# A minibinder for Lawsonella single-stranded DNA-binding protein

The target was single-stranded DNA-binding protein from Lawsonella.

Target sequence: MTIPRIAGIFRLTRDPELRFTQSGKTVATLGLAASDSRKDESGNRQKLSTLFIEANLWGTPAEIVNNSCSKGDELYVAGTPYTEQWQDKNGNNRSTIKLHAYAVKPIQKPQDNNQQNNDVWGSQPSQDFGSIDQPPF

Starting binder sequence: SISAEDAFFGMDSLIRLLEERPEYRQVVVEEGAKPMRELMRQYPLSEEVRRAMQELARRARAGELSDAELLRRLREIRRMAEEEVRRLEQ

Computed backbone of the complex, before any changes:
């Protein structure tokens, strides 16, 4: 019997933090968020739940992610959850669930076909909300 | 190294991603071969499965496959690989 894995698309909740161990190995700490949703009878997406989890990633992948990713970026992540335990200042045992990431792939926005185009930003069809000149997204 | 179960989990996760979020097709193309390479390292899978995976990766990276074709071929390879692994573990 083994610990279940998880995998999917996450978004960074903050910039990666890279650390070095005393032996010189690198580890990145990633704050990750993922949300479930479903369409209701009207076709609108309704958010069902959100997962927040901190992951660690070792070695060269950690360096790549730290150098190429920042808060808000999307990543494909696969890993094994585990419980981290410690004692707090009062001597009480505390624990949290974290993720040992073994696969992380930054998701690059399409840039080849102008899909990073201004239309996401500047072609908003204007207006909806109280004469704000653009509909917000 | 990951287990066969982890490799199949990885394949199933990428298939589901393509089904539900086709905008992430690039991730599926780039990450899809990794679980299969791990299975091939651990099991002497048939030449049929090996060639199917290699050809799928080549055509997907060349942009020759629609999302539906990519999905269908991934599912077929997933099924063939599982059957061969099960047979080899008897």

All structures and binding effects here are model predictions, and experiments might show otherwise.

## The face of the target's strands

In the first step, E31M was predicted to increase affinity for the target. Glu31, in binder helix 2, had rested against target Lys105. Methionine kept that contact and also reached target Tyr76, whose ring probably suits a flexible, nonpolar neighbor. The binder shifted, bringing its Ile2 against target Tyr102 and its Ser13 into a hydrogen bond with Tyr76. This design became the template, the best so far and the basis for further replacements.

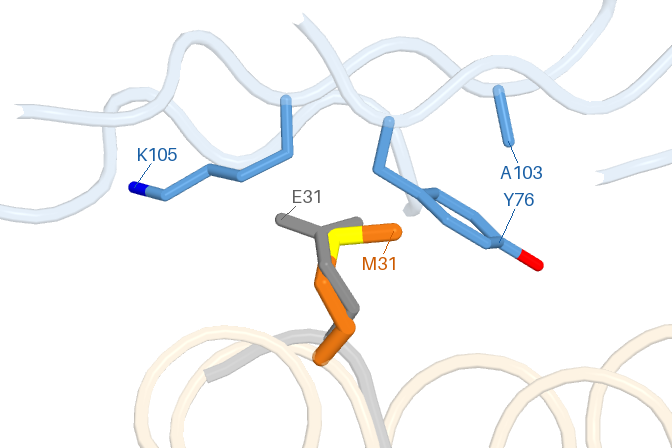
E31M near target Tyr76, Ala103 and Lys105, with the old side chain in gray, the new one in orange and target residues in blue. Here and below, any dashes link polar atoms that lie close in one sampled model; only those that persist from model to model count as bonds in the text.

Following Y24V, the target was predicted to be bound far worse than by the template. From a binder loop, Tyr24 had lain against target Ile9, Glu74 and Ile107 and hydrogen-bonded to Glu74. The variant could not be placed reliably on the target, plausibly because valine has neither the ring's reach nor its hydroxyl.

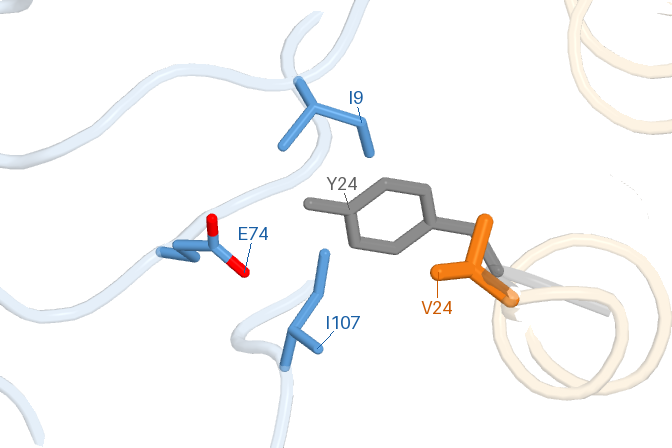
Y24V beside target Ile9, Glu74 and Ile107.

After F9I, predicted binding was greatly reduced. Phe9, in binder helix 1, had covered target Arg5, Ile6 and Ala7, and with isoleucine no dependable binding mode emerged. Both side chains are hydrophobic, so this site seemed to need the broad, flat shape of the ring as well.

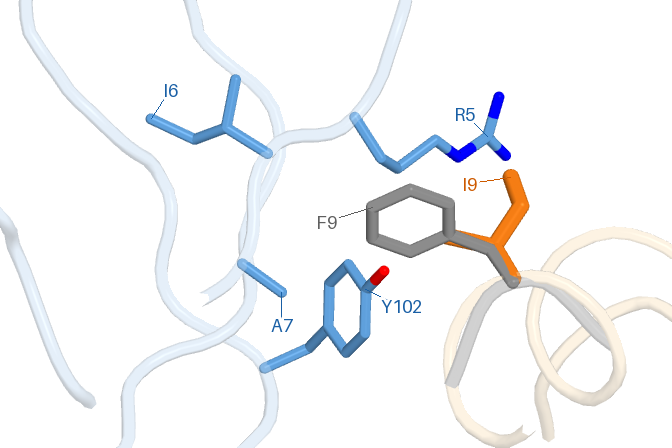
F9I beside target Arg5, Ile6, Ala7 and Tyr102.

## Along binder helices 1 and 2

With A33V and K34N together, affinity was expected to rise. Neither helix 2 position had touched the target consistently. Val33 still did not, and Asn34 only grazed Asp128 and Phe129 in the target's tail. The binder's position changed, but these contacts did not explain the gain. Both replacements entered the template.

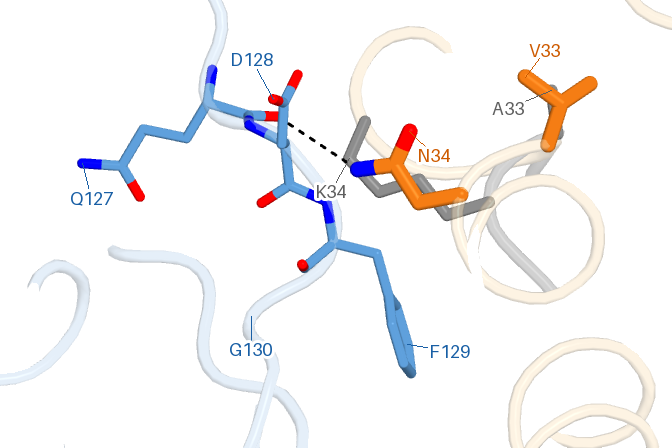
K34N and A33V near target Gln127, Asp128, Phe129 and Gly130.

Following F9L, S13K and Y24F, the modelled binder held the target much less well than the template did, and its placement became uncertain. The step removed the Phe9 ring and both hydroxyls that had bonded to the target, from Ser13 to Tyr76 and from Tyr24 to Glu74. Losing the ring may have sufficed, given F9I, but the individual effects were not separated.

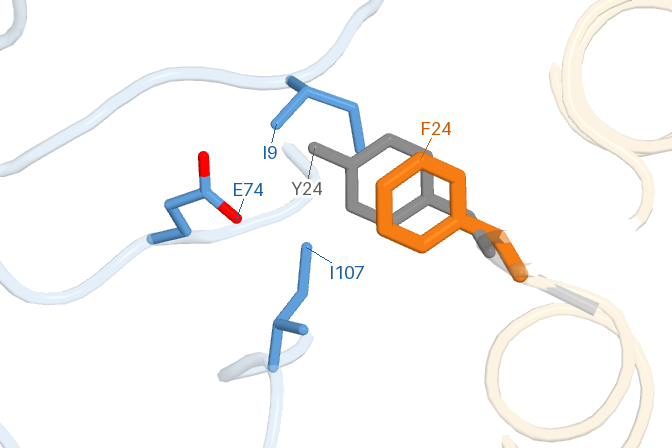
Y24F beside target Ile9, Glu74 and Ile107.

After E5K, S13T, L17I and E30R, computed binding fell sharply, with no reliable arrangement of the complex. In the binder, Glu5 had brushed target Arg5, Ser13 had bonded to Tyr76, Leu17 had rested on Ile9, and Glu30 had formed a salt bridge with Lys105. The charge reversals could have set like charges against each other, while threonine and isoleucine, branched close to the backbone, may have fitted helix 1 poorly.

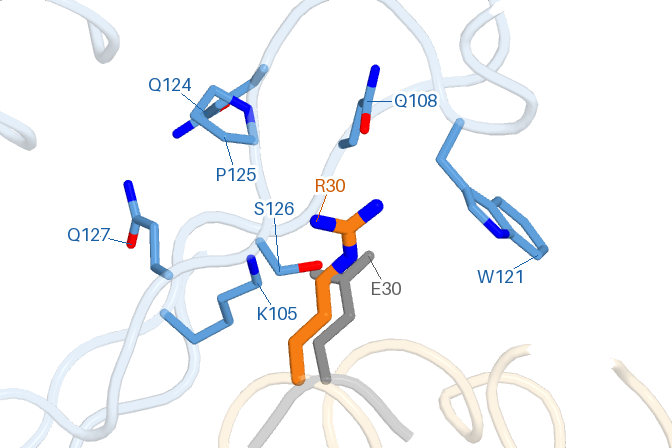
E30R with target Lys105, Gln108, Trp121 and Gln124 to Gln127.

With E5H, D6E, M31A and R37Y, predicted affinity dropped steeply. Binder His5 still skimmed target Arg5, and Glu6 preserved the aspartate's salt bridge to it. Ala31 retained Lys105 but no longer reached Tyr76, which binder Val27 also lost as the complex rearranged. Tyr37, at a previously uninvolved position, met target Pro135, Pro136 and Phe137, and binder Val33 and Ala57 also reached Phe137. These tail contacts apparently could not offset the losses, of which uncovering Tyr76 was a likely one.

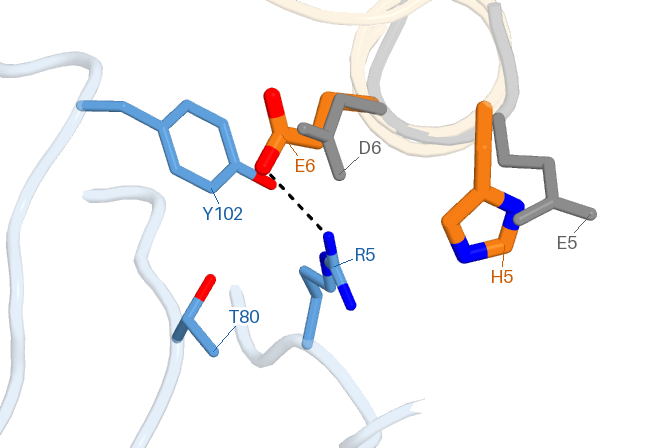
D6E and E5H near target Arg5, Thr80 and Tyr102.

## Around target Arg5 and Tyr102

Following D6E and R61L, the target was expected to be bound worse than by the template. In a shifted complex, binder Glu6 still leaned on target Arg5 and Tyr102, but the salt bridge that Asp6 had made with Arg5 was gone. Position 61, in helix 3, made no lasting contact before or after. The missing bridge offered one possible explanation.

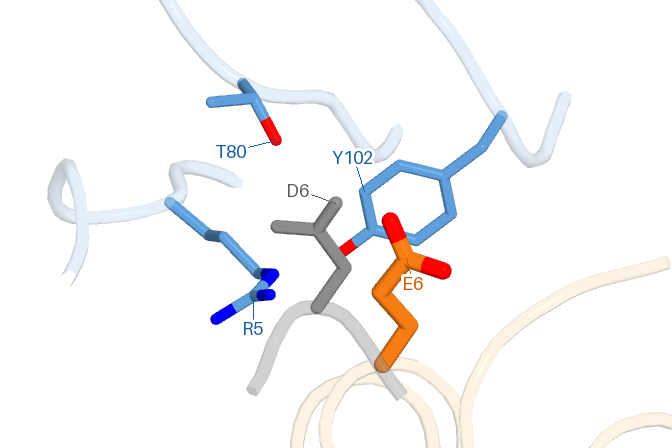
D6E beside target Arg5, Thr80 and Tyr102.

After D6E, P35N and R61L, predicted binding was enhanced. Glu6 again touched Arg5 and Tyr102 without the bridge, and neither Asn35 nor Leu61 engaged the target. Since only P35N distinguished this step from the preceding one, it accounted for the improvement in this background. Proline lacks a backbone amide hydrogen, so replacing it may have relaxed helix 2 and let the binder settle differently. All three replacements were carried forward.

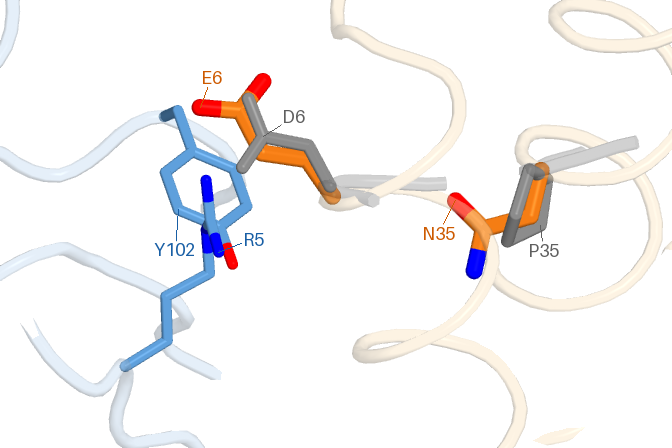
D6E and P35N, shown with target Arg5 and Tyr102.

With E5T, affinity was predicted to stay about the same. In the new template, binder Glu5 lay against target Arg5 and formed a salt bridge with it, whereas threonine made only glancing contact as the binder moved. The bridge seemed to be worth little, as is common where water competes for charged groups. The template kept Glu5.

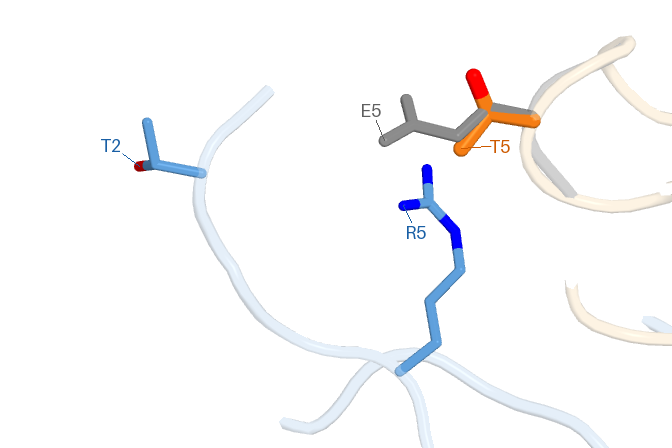
E5T near target Thr2 and Arg5.

Following I2L, F9Y and E30V, modelled binding was far weaker than the template's, and the variant found no convincing position. Binder Ile2 had only brushed target Tyr102, so the other replacements were likelier causes. Tyrosine added a polar hydroxyl to the ring that had covered target Arg5, Ile6 and Ala7, and Val30 could not supply the charge that had paired with Lys105.

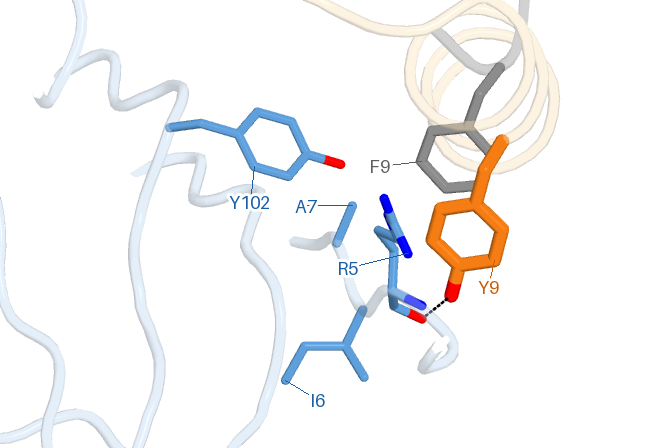
F9Y beside target Arg5, Ile6, Ala7 and Tyr102.

After I2M and Q54R, computed binding was essentially unaltered. The binder shifted, and position 2, in its opening loop, traded a faint contact with target Tyr102 for an equally faint one with Ala103. Position 54, in helix 3, had no consistent partner either way. Neither replacement was kept.

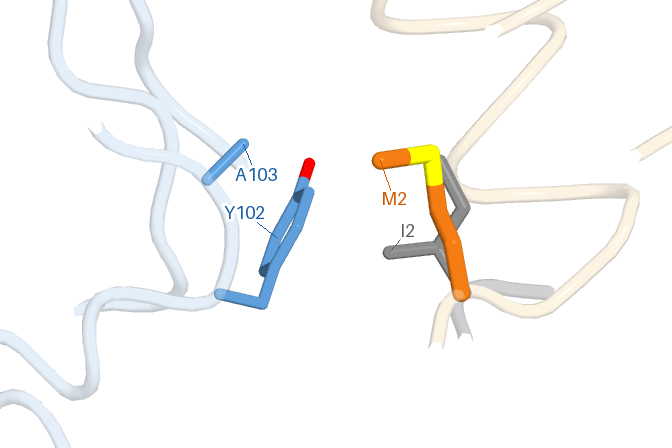
I2M near target Tyr102 and Ala103.

## Helix 1 opposite target Ala7 and Ile9

With L17Y and Q26M, affinity was expected to decrease greatly, and no trustworthy complex was obtained. Binder Leu17 had made a nonpolar contact with target Ile9, while Gln26, in helix 2, had no regular partner. Crowding by the larger tyrosine was therefore the more natural explanation, though it was not tested alone.

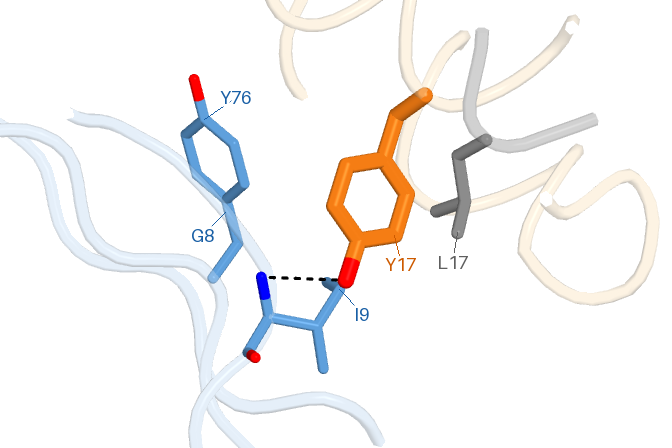
L17Y beside target Gly8, Ile9 and Tyr76.

Following E6I and F9W, the target was predicted to be held far less tightly than by the template. Binder Ile6 kept the glutamate's contacts with target Arg5 and Tyr102. Trp9 kept those of Phe9 and added Ala78 and Tyr102. As the binder moved, its Leu17 reached target Tyr76 and its Met31 reached Trp121, while its Glu5 left Arg5. Broader contact did not mean a better fit: the bulky indole may have displaced helix 1, or losing the acidic side chain near Arg5 may have mattered.

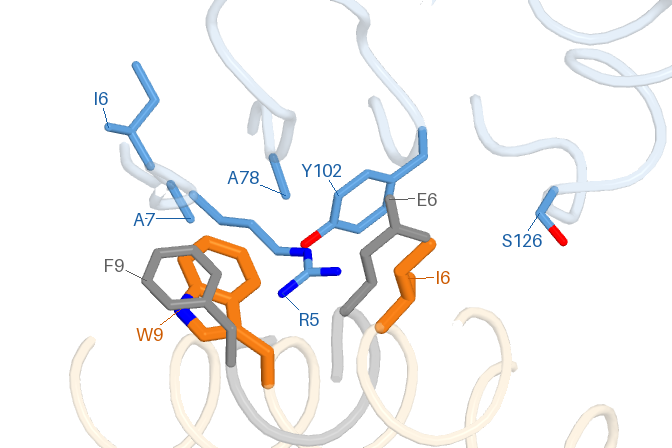
F9W and E6I among target Arg5, Ile6, Ala7, Ala78, Tyr102 and Ser126.

## Binder position 13 and the surrounding helices

After A7L, S13Q and Q26S, predicted binding was much reduced. Binder positions 7 and 26 remained without stable contacts. Gln13 pressed against target Ala7 in place of the serine's hydrogen bond to Tyr76, and the repositioned binder lost the contact between its Glu5 and target Arg5. Glutamine may have been too long for this space.

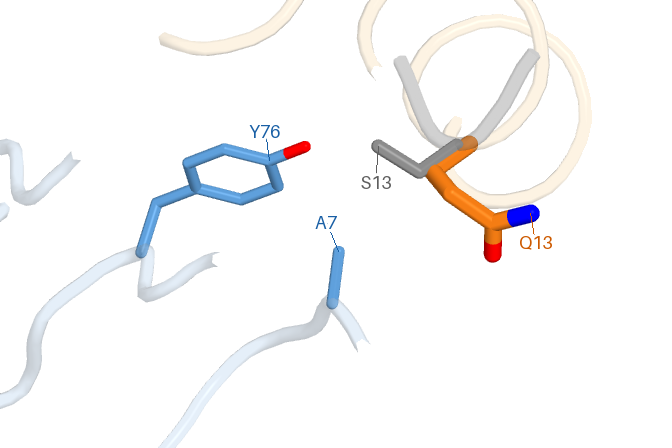
S13Q beside target Ala7 and Tyr76.

With S13A, Q54R, R58V and A68E, affinity was predicted to increase. Binder Ala13 gave up the hydrogen bond and only lightly touched target Ala7 and Tyr76, so that bond was dispensable here. Positions 54 and 58 in helix 3, previously unengaged, now met the target's tail as the complex shifted. Arg54 lay against Pro135 and Phe137 and hydrogen-bonded to the Phe137 backbone, Val58 rested on Pro135, and binder Met40 also reached Phe137. Glu68, in helix 4, remained uninvolved.

Covering these nonpolar rings plausibly helped, but no single replacement could be credited, and Arg54 had made no such contacts when paired with I2M. All four were kept.

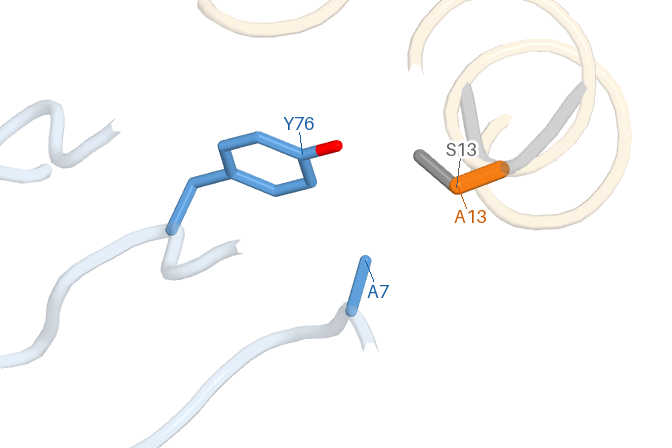
S13A beside target Ala7 and Tyr76.

## The assembled interface

That last template was the best design overall, with a confidently modelled interface and far better predicted binding than the start. It carried D6E, S13A, E31M, A33V, K34N, P35N, Q54R, R58V, R61L and A68E.

Final binder sequence: SISAEEAFFGMDALIRLLEERPEYRQVVVEMGVNNMRELMRQYPLSEEVRRAMRELAVRALAGELSDEELLRRLREIRRMAEEEVRRLEQ

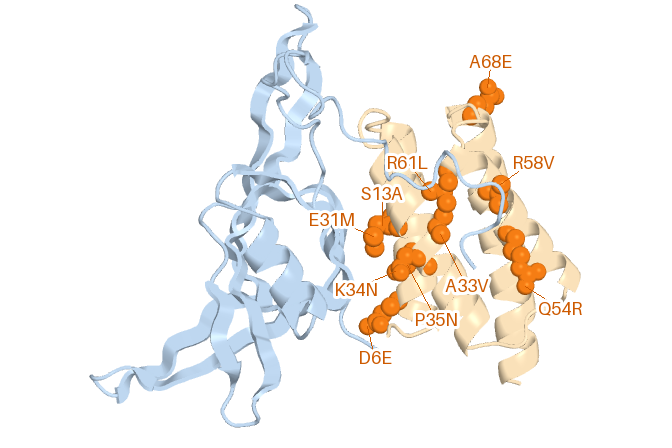
The whole final complex, with the target in pale blue, the binder in pale orange and side chains that differ from the start as orange spheres.

The predictions favored a closely fitted, largely nonpolar surface against the target's strands. The clearest requirements were binder Phe9 over target Arg5, Ile6 and Ala7, and binder Tyr24 against Ile9 and Ile107, with its hydrogen bond to Glu74. Between them, binder Leu17 covered target Ile9, while Leu14, Val27 and Met31 surrounded Tyr76. Position 13 appeared to need a small side chain, serine or alanine. An acidic residue at 30 paired with target Lys105, though its value was never isolated, whereas salt bridges to Arg5 seemed optional.

The favored design also cradled the target's tail. Binder Val33, Met36, Arg37, Met40, Met53, Arg54 and Ala57 enclosed Phe137, with Arg54 and Val58 on Pro135, and Ala57 and Leu61 on Pro136. Mostly nonpolar side chains suited this patch, and the design fared better in the models without proline at 35.

The predictions argued against trading either key aromatic ring for a small branched side chain. Less certainly, because these changes came in combinations, they disfavored any other departure from Phe9, larger residues at 13 or 17, removing the negative charge at 30, and gaining tail contacts at the expense of those with target Tyr76.